Shaping a nanobody against a helix-hairpin-helix protein

An arginine, with its long, flexible, positively charged side chain, sits in a loop near the end of the target, a helix-hairpin-helix motif-containing protein from Gammaproteobacteria. The binder is a nanobody of 122 residues. All structures and effects on binding described here come from prediction, not from experiment.

Target sequence: MQGIRFNKLSILLCTLLLTFIATSQLHANGLRDAAQNRISIAQQSAERINVNTASAEQLAALPGIGPSRAEAIIALRNEKGSFTNTNELQQIRGIGAATAARLEPLISF

Starting nanobody: QVQLQESGGGLVQAGGSLRLSCAASGNTSSIKSTGWYRQAPGKEREFVAGIYSGGITYYADSVKGRFTISRDNAKNTVYLQMNSLKPEDTAVYYCAVALLWGGYGEDEYDYWGQGTQVTVSS

In silico complex, binder last:
């Protein structure tokens, strides 16, 4: 009885253990990836600049804006009351579709 | 297409007043802002004052409290009232208009007038 029964039972237990470990590891990786994604979304939302309340200095820090465009944004904001969407910024000289697309994830209304 | 004509320049003694006019013709309904610039001999052109179509005004620090920009929409004319004039205000004054929302840099303006001379003697 050189462990033929023991070897078959040990092989079965080892394969069950290995499959359990592998499935647990895949489940932990999925949770980690989901948590990282939710952290990234929360950080992005918390850092958005509200174009209706932002100062000229905050607006000038946005990509493609600078001091001159920041003043134009404030002047248009004051004339129309508020912005409701990113497309309205394209009324400003130097803010085209590409710049508006770059701004979309960085701003709020 | 917009054409601009300045008027109201001249010679005045220090402490005096002048009113400049900038009359616009052509496609005037597209104008988003009007600005005044000046250039003294040997100097770069500098911003003086501007007015947006909604009435918001801006002034260079050197003229705040002395100059007032205003607009008469019925006449398509922008005015620069210049009070308490100093010899350092001596320059050619240009008006300019922008057809897009923009800042007050020279490159933000699309059409320029010919200029009107202002000379302030001591």
């Amino acid at each position: 009885m050189q462990g033929i029964r023991f070897n078959k039972l040990s092989i079965l237990l080892c394969t069950l253990l290995l499959t359990f470990i592998a499935t647990s590891q895949l489940h932990a990786n999925g949770l980690r990836d989901a948590a990282q994604n939710r952290i990234s979304i929360a950080q992005q939302s918390a850092e958005r600049i509200n174009v209706n309340t932002a100062s000229a200095e905050q607006l000038a820090a946005l990509p493609g804006i600078g001091p001159s465009r920041a003043e134009a944004i404030i002047a248009l904001r004051n004339e129309k009351g508020s912005f409701t969407n990113t497309n309205e910024l394209q009324q400003i000289r130097g803010i085209g579709a590409a710049t508006a697309a770059r701004l979309e994830p960085l701003i709020s209304f | 297409q917009v054409q601009l004509q300045e008027s109201g320049g001249g010679l005045v003694q220090a402490g005096g007043s002048l009113r400049l006019s900038c009359a616009a013709s052509g496609n005037t309904s597209s104008i988003k802002s009007t600005g005044w610039y000046r250039q003294a001999p040997g100097k770069e052109r500098e911003f003086v004052a501007g007015i947006y179509s909604g009435g918001i005004t801006y002034y260079a620090d050197s003229v705040k409290g002395r100059f007032t920009i205003s607009r008469d929409n019925a006449k398509n004319t922008v005015y620069l009232q210049m009070n308490s004039l100093k010899p350092e205000d001596t320059a050619v004054y240009y008006c300019a208009v922008a057809l897009l929302w923009g800042g007050y840099g020279e490159d933000e303006y699309d059409y320029w007038g010919q200029g009107t001379q202002v000379t302030v003697s001591s």

Numbering runs sequentially along each chain, not by an antibody scheme, making that arginine the target's Arg93. Every change is made in the binder, and each step is compared with the best design so far, the incumbent. The starting nanobody has no reliable placement on the target.

Step 1 changes Tyr52 to Val in the CDR2 loop and Leu100 to Phe in CDR3. Neither old residue has a known partner. Predicted affinity for the target falls. The variant also lacks a dependable position, so contacts cannot explain the result.

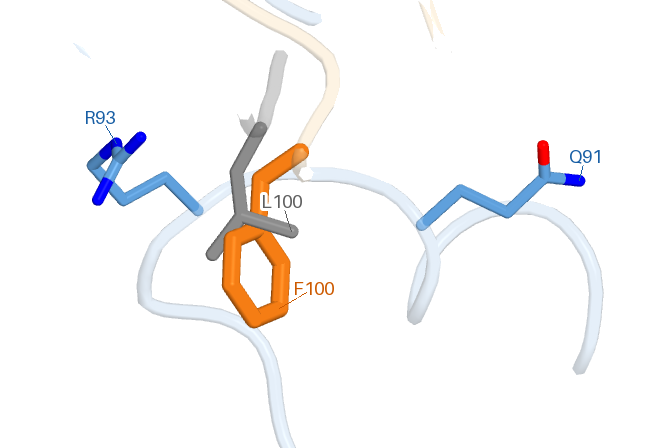
Leu100 to Phe near target Gln91 and Arg93, with the old side chain gray, the new one orange and target residues blue. The close-ups each come from a single predicted structure, whose polar contacts are dashed; the text follows the consensus of the predictions, so the two can differ.

Step 2 changes Gly103 to Gln and Asp110 to Ser, both in CDR3 and without established contacts. The modelled interaction suffers. A flexible glycine and a negative charge are gone, but with docking still uncertain, neither loss can be singled out.

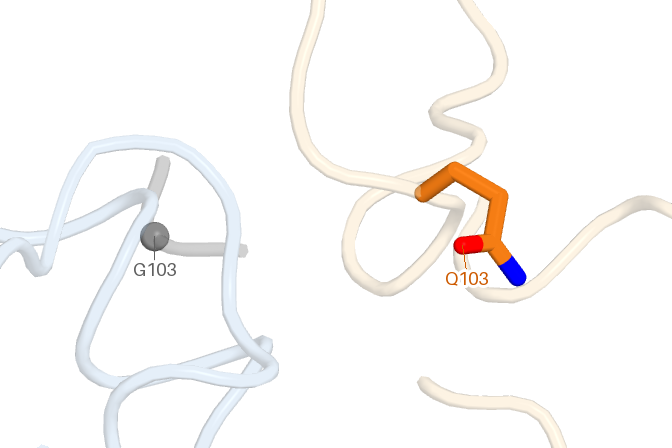
Gly103 to Gln, with the old binder laid onto the new pose and no target residue close enough to draw.

Step 3 tries Tyr52 to Leu alone, removing an aromatic ring whose surroundings are undefined. The change loosens the predicted grip. No trustworthy complex emerges, though the result hints that a branched aliphatic side chain is a poor substitute here.

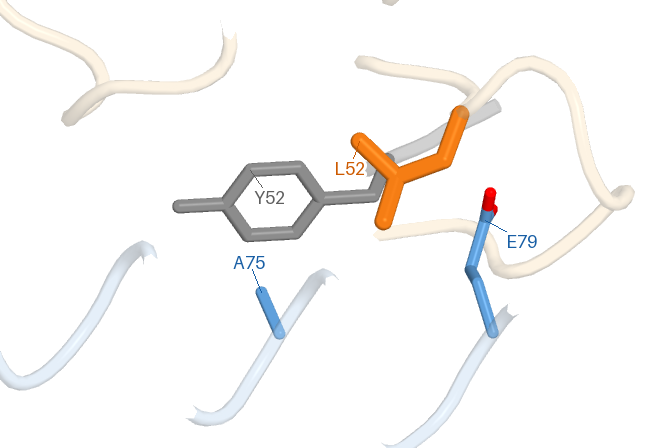
Tyr52 to Leu near target Ala75 and Glu79.

Step 4 changes Trp101 to Ser and Gly102 to Ile, shifting bulk between CDR3 neighbours with no assigned partners. Computed affinity drops. The placement remains unresolved and offers no explanation, and the starting design is still the incumbent.

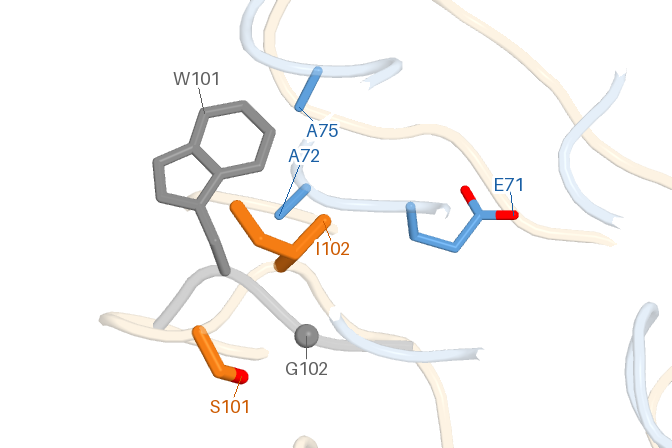
Trp101 to Ser and Gly102 to Ile near target Glu71, Ala72 and Ala75, with the old binder laid onto the new pose.

Step 5 changes Ile56 to Met and Tyr58 to Arg in CDR2, where neither old residue has defined contacts. The predicted interaction benefits greatly, and both changes are kept. A credible complex now appears, with Met56 against target Ala75 and Arg58 forming a salt bridge with target Glu71. A pliable hydrophobic chain and a complementary charge plausibly suit this helix, although their contributions cannot be separated.

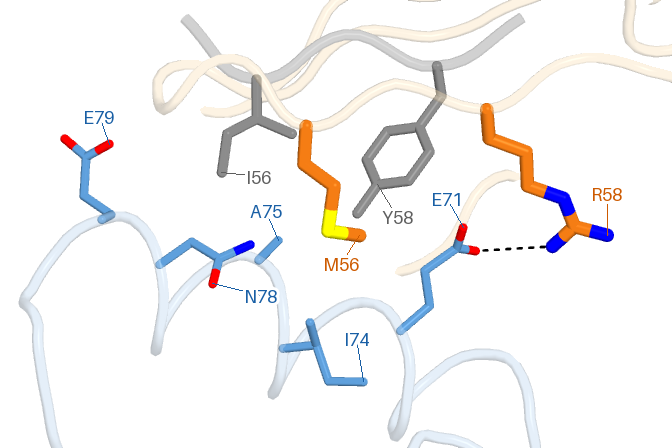
Ile56 to Met and Tyr58 to Arg beside target Glu71, Ile74, Ala75 and Asn78.

Step 6 changes Tyr52 to Phe and Met56 to Val. Both old residues rest on target Ala75. The pair greatly weakens the modelled grip, and the binder loses its defined position. Valine may be too short to reach the helix, but the missing tyrosine hydroxyl could also matter.

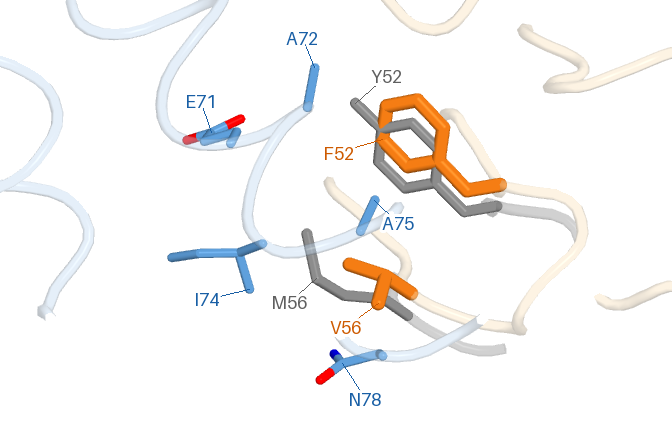
Tyr52 to Phe and Met56 to Val near target Glu71, Ala72, Ala75 and Asn78.

Step 7 changes Tyr104 to Arg and Asp110 to Trp in CDR3. The tyrosine lies against target Glu71, and the aspartate forms a salt bridge with target Arg93. Predicted affinity falls steeply, and no reliable arrangement survives. Removing the charge partner of Arg93 is a likely cost, as is trading an aromatic ring for a positive charge.

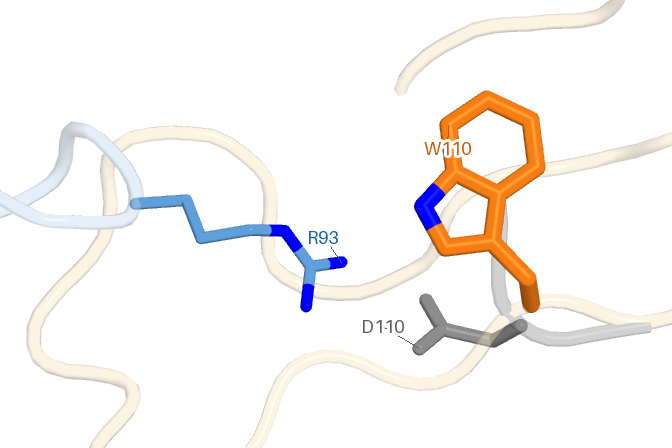
Asp110 to Trp near target Arg93, with the variant laid onto the earlier design's pose.

Step 8 changes Tyr52 to Asp and Trp101 to Lys. Tyr52 touches target Ala75, while Trp101 covers target Ala75, Leu76, Glu79, Gln91 and Ile92 and makes a backbone-to-backbone hydrogen bond with Arg93. The computed interaction suffers badly, and docking becomes uncertain. Charged groups probably make poor replacements for rings that shelter a largely hydrophobic patch.

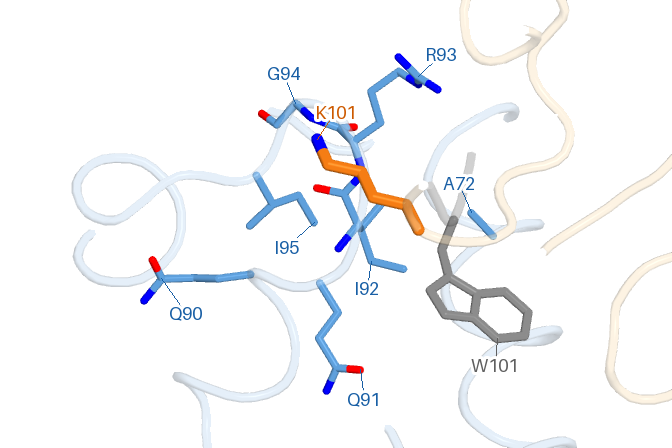
Trp101 to Lys near target Ala72, Gln91, Ile92 and Arg93, with the variant laid onto the earlier design's pose.

Step 9 changes Gly102 to Ala, at a position that only grazes target Ser68 and Ala72. The predicted grip improves greatly, and the variant becomes the incumbent. Ala102 itself just brushes target Ala72 and Arg93, but its surroundings shift. Tyr52 gains contact with target Ala72, and Leu100 with target Gln91. A backbone hydrogen bond to target Ser68 passes from Gly103 to Tyr104, while Glu108 gives up a salt bridge with target Arg93. Alanine allows fewer backbone shapes than glycine, so it probably helps by settling the loop.

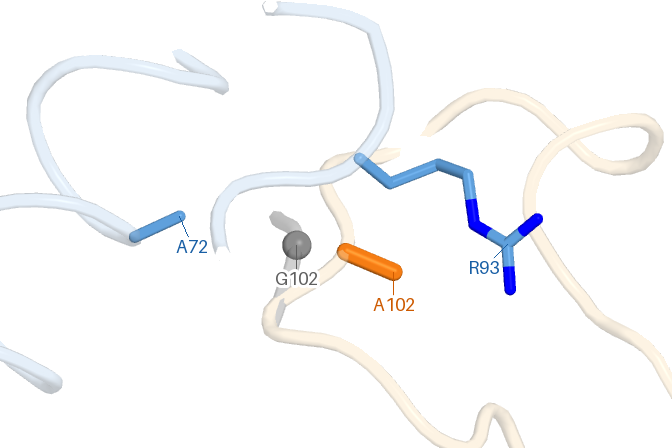
Gly102 to Ala beside target Ala72 and Arg93.

Step 10 changes Leu100 to Ile and Gly103 to Leu. Leu100 leans on target Gln91 and Arg93, and Gly103 skims target Ser68. Modelled affinity drops sharply, leaving no dependable placement. Isoleucine branches nearer the backbone than leucine does, and position 103 may need glycine's flexibility, so either change could distort the loop.

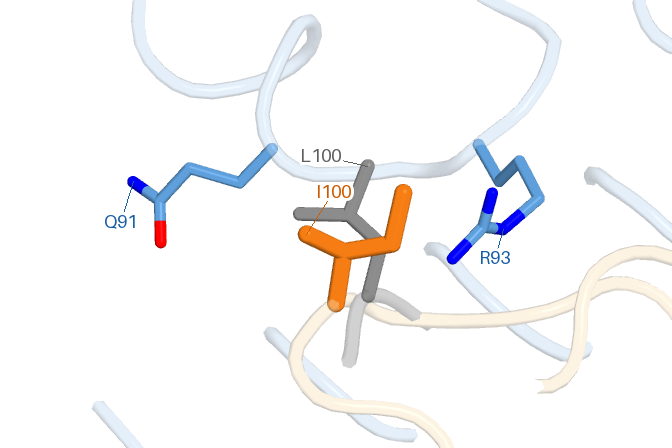
Leu100 to Ile near target Gln91 and Arg93.

Step 11 changes Tyr52 to Leu and Ala102 to Ser. The tyrosine now spans target Ala72 and Ala75, and the alanine lightly meets target Ala72 and Arg93. The predicted interaction suffers heavily, and the complex is no longer well defined. Leucine at 52 also fared poorly alone in step 3, suggesting that the target's alanines favor a flat ring. The serine's share is unknown.

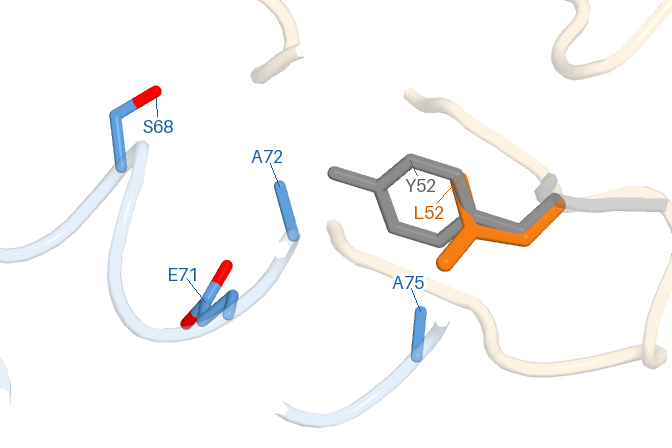
Tyr52 to Leu near target Ser68, Glu71, Ala72 and Ala75, with the variant laid onto the earlier design's pose.

Step 12 changes Glu108 to Asp in CDR3. The glutamate lies along target Arg93 and hydrogen bonds to it through its own backbone. The change loosens the computed grip. Asp108 keeps the bond but loses the packing, and Ala102 settles against Arg93. Tyr52 loses target Ala72, Leu100 loses target Gln91, and the backbone bond from Trp101 to Gln91 disappears. Since the charge is unchanged, side-chain length seems to matter.

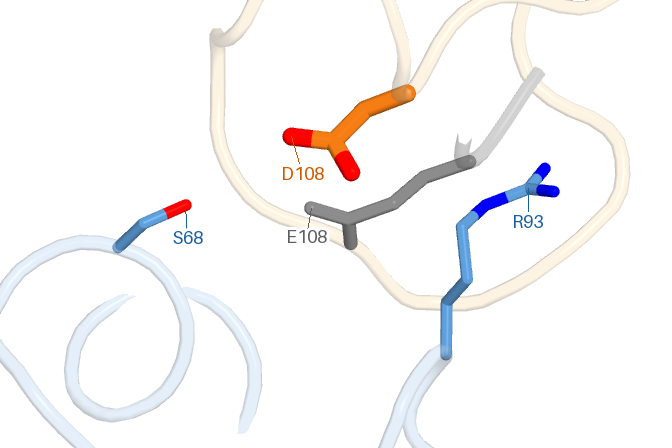
Glu108 to Asp near target Ser68 and Arg93.

Step 13 changes Tyr52 to Trp and Trp101 to Phe. Tyr52 covers target Ala72 and Ala75. Trp101 occupies the patch around target Leu76 and Ile92, hydrogen bonding to Glu79 and, backbone to backbone, to Gln91 and Arg93. Predicted affinity rises, and both changes are carried forward. Trp52 extends its reach to target Glu71, and Met56 gains target Asn78. Phe101 gives up the Glu79 bond and the packing with Gln91, but retains the hydrophobic contacts and backbone pairing. Broader coverage of the helix may outweigh those losses, though the step tests only the pair.

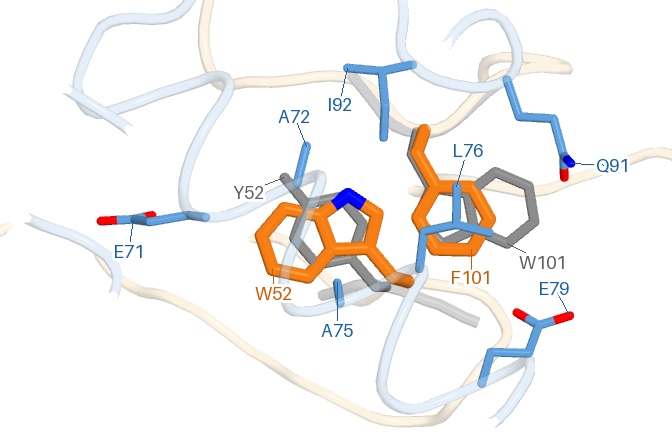
Tyr52 to Trp and Trp101 to Phe against target Glu71, Ala72, Ala75, Leu76, Glu79 and Ile92.

Step 14 changes Arg58 to Lys. By now the arginine has only glancing contact with target Ser68 and Glu71. The modelled interaction is essentially unaffected, and the incumbent keeps Arg58. Lysine just reaches target Glu71, which Tyr104 also comes to rest against. The position appears peripheral enough to accept either positive side chain.

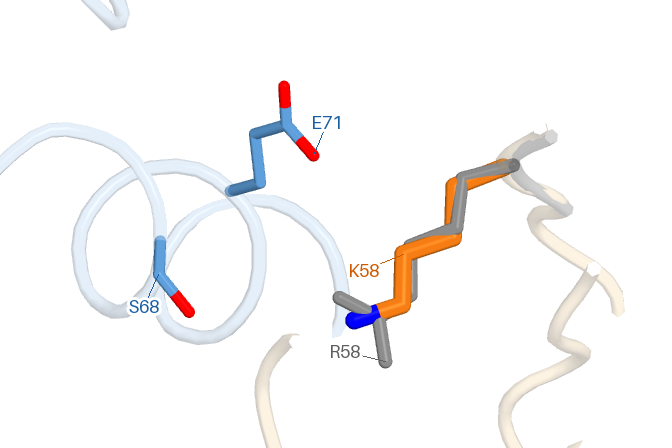
Arg58 to Lys near target Ser68 and Glu71.

Step 15 changes Phe101 to Leu and Glu108 to Asp. The ring touches target Ala75, Leu76, Glu79 and Ile92, and the glutamate lies against target Arg93. The predicted grip loosens greatly. Leu101 retains only its contact with Leu76 and its backbone bond to Arg93, while Asp108 preserves the glutamate's contacts. In CDR2, Gly54 loses its bond to target Glu79, and Met56 leaves target Asn78. Leucine probably underfills the patch, although Asp108 carried its own cost in step 12.

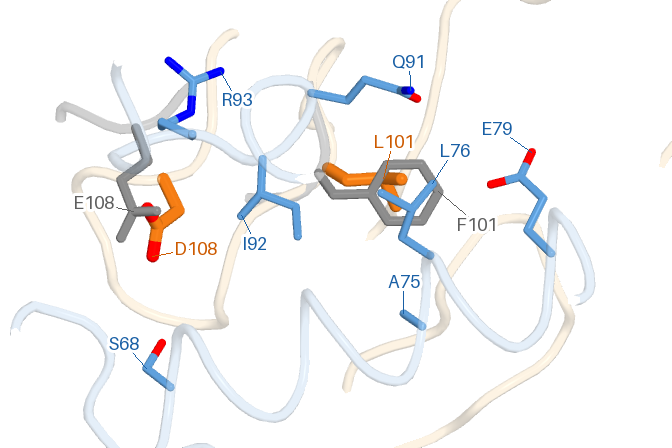
Phe101 to Leu and Glu108 to Asp near target Ala75, Leu76, Glu79, Ile92 and Arg93.

Step 16 changes Trp52 to Phe and Met56 to Ile. Trp52 spans target Glu71, Ala72 and Ala75, and Met56 spans target Ile74, Ala75 and Asn78. Computed affinity falls. Phe52 no longer reaches Glu71, and Ile56 misses Ile74. Arg58 closes on target Glu71, but Phe101 loses target Glu79. Both replacements are shorter, and the reduced coverage of the helix is a likely cause.

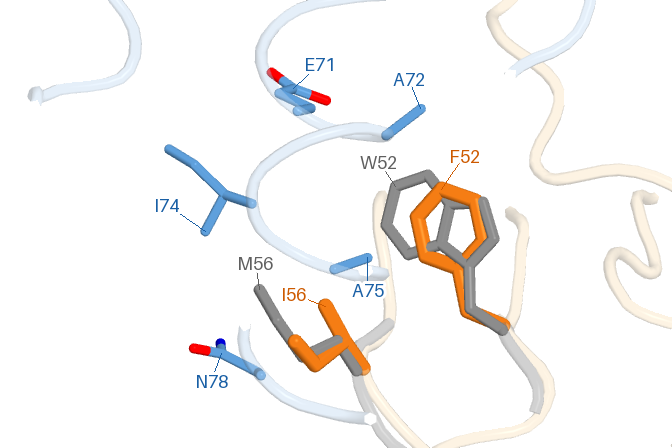
Trp52 to Phe and Met56 to Ile along target Glu71, Ala72, Ile74, Ala75 and Asn78.

Step 17 changes Gly54 to Tyr and Asp110 to Leu. The backbone of Gly54 hydrogen bonds to target Glu79, and Asp110 pairs with target Arg93. The predicted interaction suffers severely, and the binder cannot be placed with assurance. A ring may crowd the close approach of CDR2, while leucine cannot form the salt bridge.

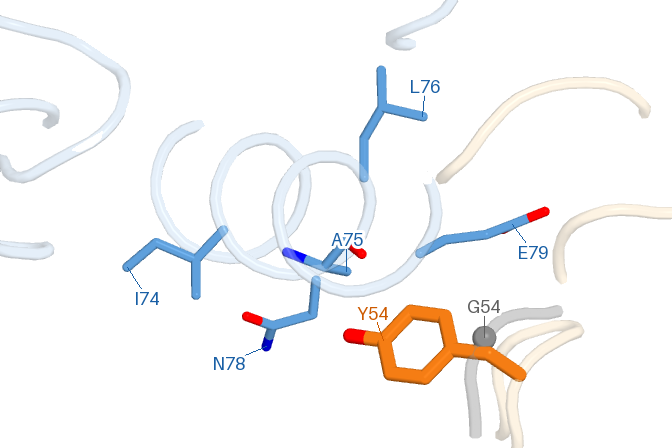
Gly54 to Tyr near target Ala75, Asn78 and Glu79.

Step 18 changes Gly54 to Asn alone, again at the residue whose backbone binds target Glu79. The modelled grip weakens. Asn54 hydrogen bonds to target Asn78 and the backbone of Ala75, and it touches Glu79. However, the original backbone bond is gone, and Met56 loses target Ile74. New hydrogen bonds apparently do not repay the loss of the close fit that glycine allows.

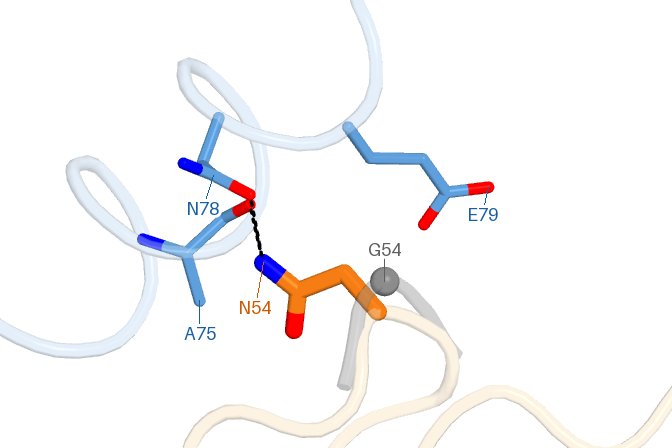
Gly54 to Asn beside target Ala75, Asn78 and Glu79.

Step 19 changes Met56 to Tyr and Leu100 to Phe. Met56 lies over target Ile74, Ala75 and Asn78, and Leu100 over target Gln91 and Arg93. Predicted affinity falls steeply. Both rings keep those partners, Arg58 gains target Glu71, and Tyr104 gains target Pro67 and Glu71. Yet Trp52 loses target Glu71 and Ala72. Extra bulk may displace the tryptophan, though the contacts alone do not account for so large a drop.

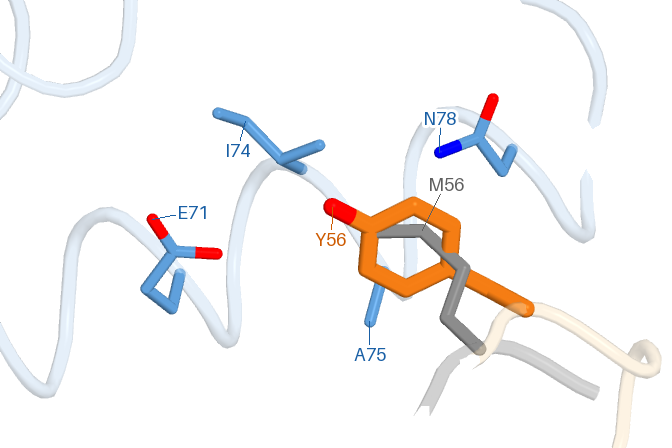
Met56 to Tyr near target Glu71, Ile74, Ala75 and Asn78.

The best design overall is that of step 13, which carries Tyr52 to Trp, Ile56 to Met, Tyr58 to Arg, Trp101 to Phe and Gly102 to Ala. It is predicted to bind far better than the start, with a confidently modelled interface.

Final nanobody: QVQLQESGGGLVQAGGSLRLSCAASGNTSSIKSTGWYRQAPGKEREFVAGIWSGGMTRYADSVKGRFTISRDNAKNTVYLQMNSLKPEDTAVYYCAVALLFAGYGEDEYDYWGQGTQVTVSS

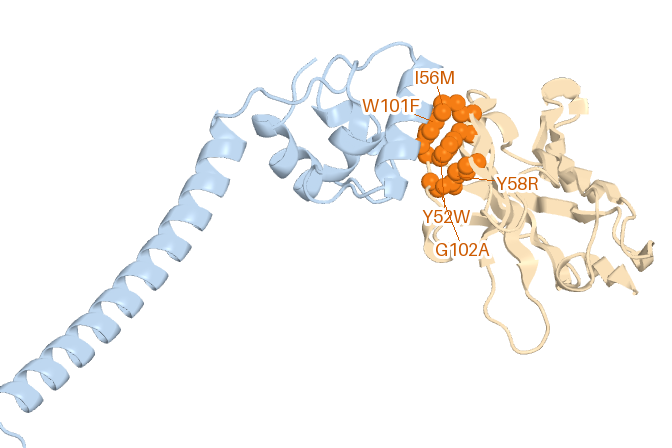
The whole final complex, with the target pale blue, the binder pale orange and side chains that differ from the start as orange spheres.

On the target's helix from Ser68 to Glu79, the predictions favor broad, close coverage. The binder supplies a large aromatic at 52 over Glu71, Ala72 and Ala75, and a flexible methionine at 56 over Ile74, Ala75 and Asn78. Ser53 and the backbone of Gly54 hydrogen bond to Glu79, and Tyr104 holds Ser68. At the edge, position 58 accepts arginine or lysine.

Between that helix and the target's Arg93 loop, the predictions favor an aromatic at binder position 101, covering Leu76 and Ile92 while its backbone pairs with Gln91 and Arg93. Alanine at 102 appears to steady this arrangement. Arg93 itself is best met by leucine at 100, glutamate at 108 and a salt bridge from aspartate at 110.

The predictions argue against adding a side chain at 54, shortening 108, or putting leucine at 52. With less certainty, because the changes came in pairs, they also disfavor charged or aliphatic residues at 101, charge at 52, branched or aromatic residues at 56, added bulk at 100 or 103, and loss of the acid at 110.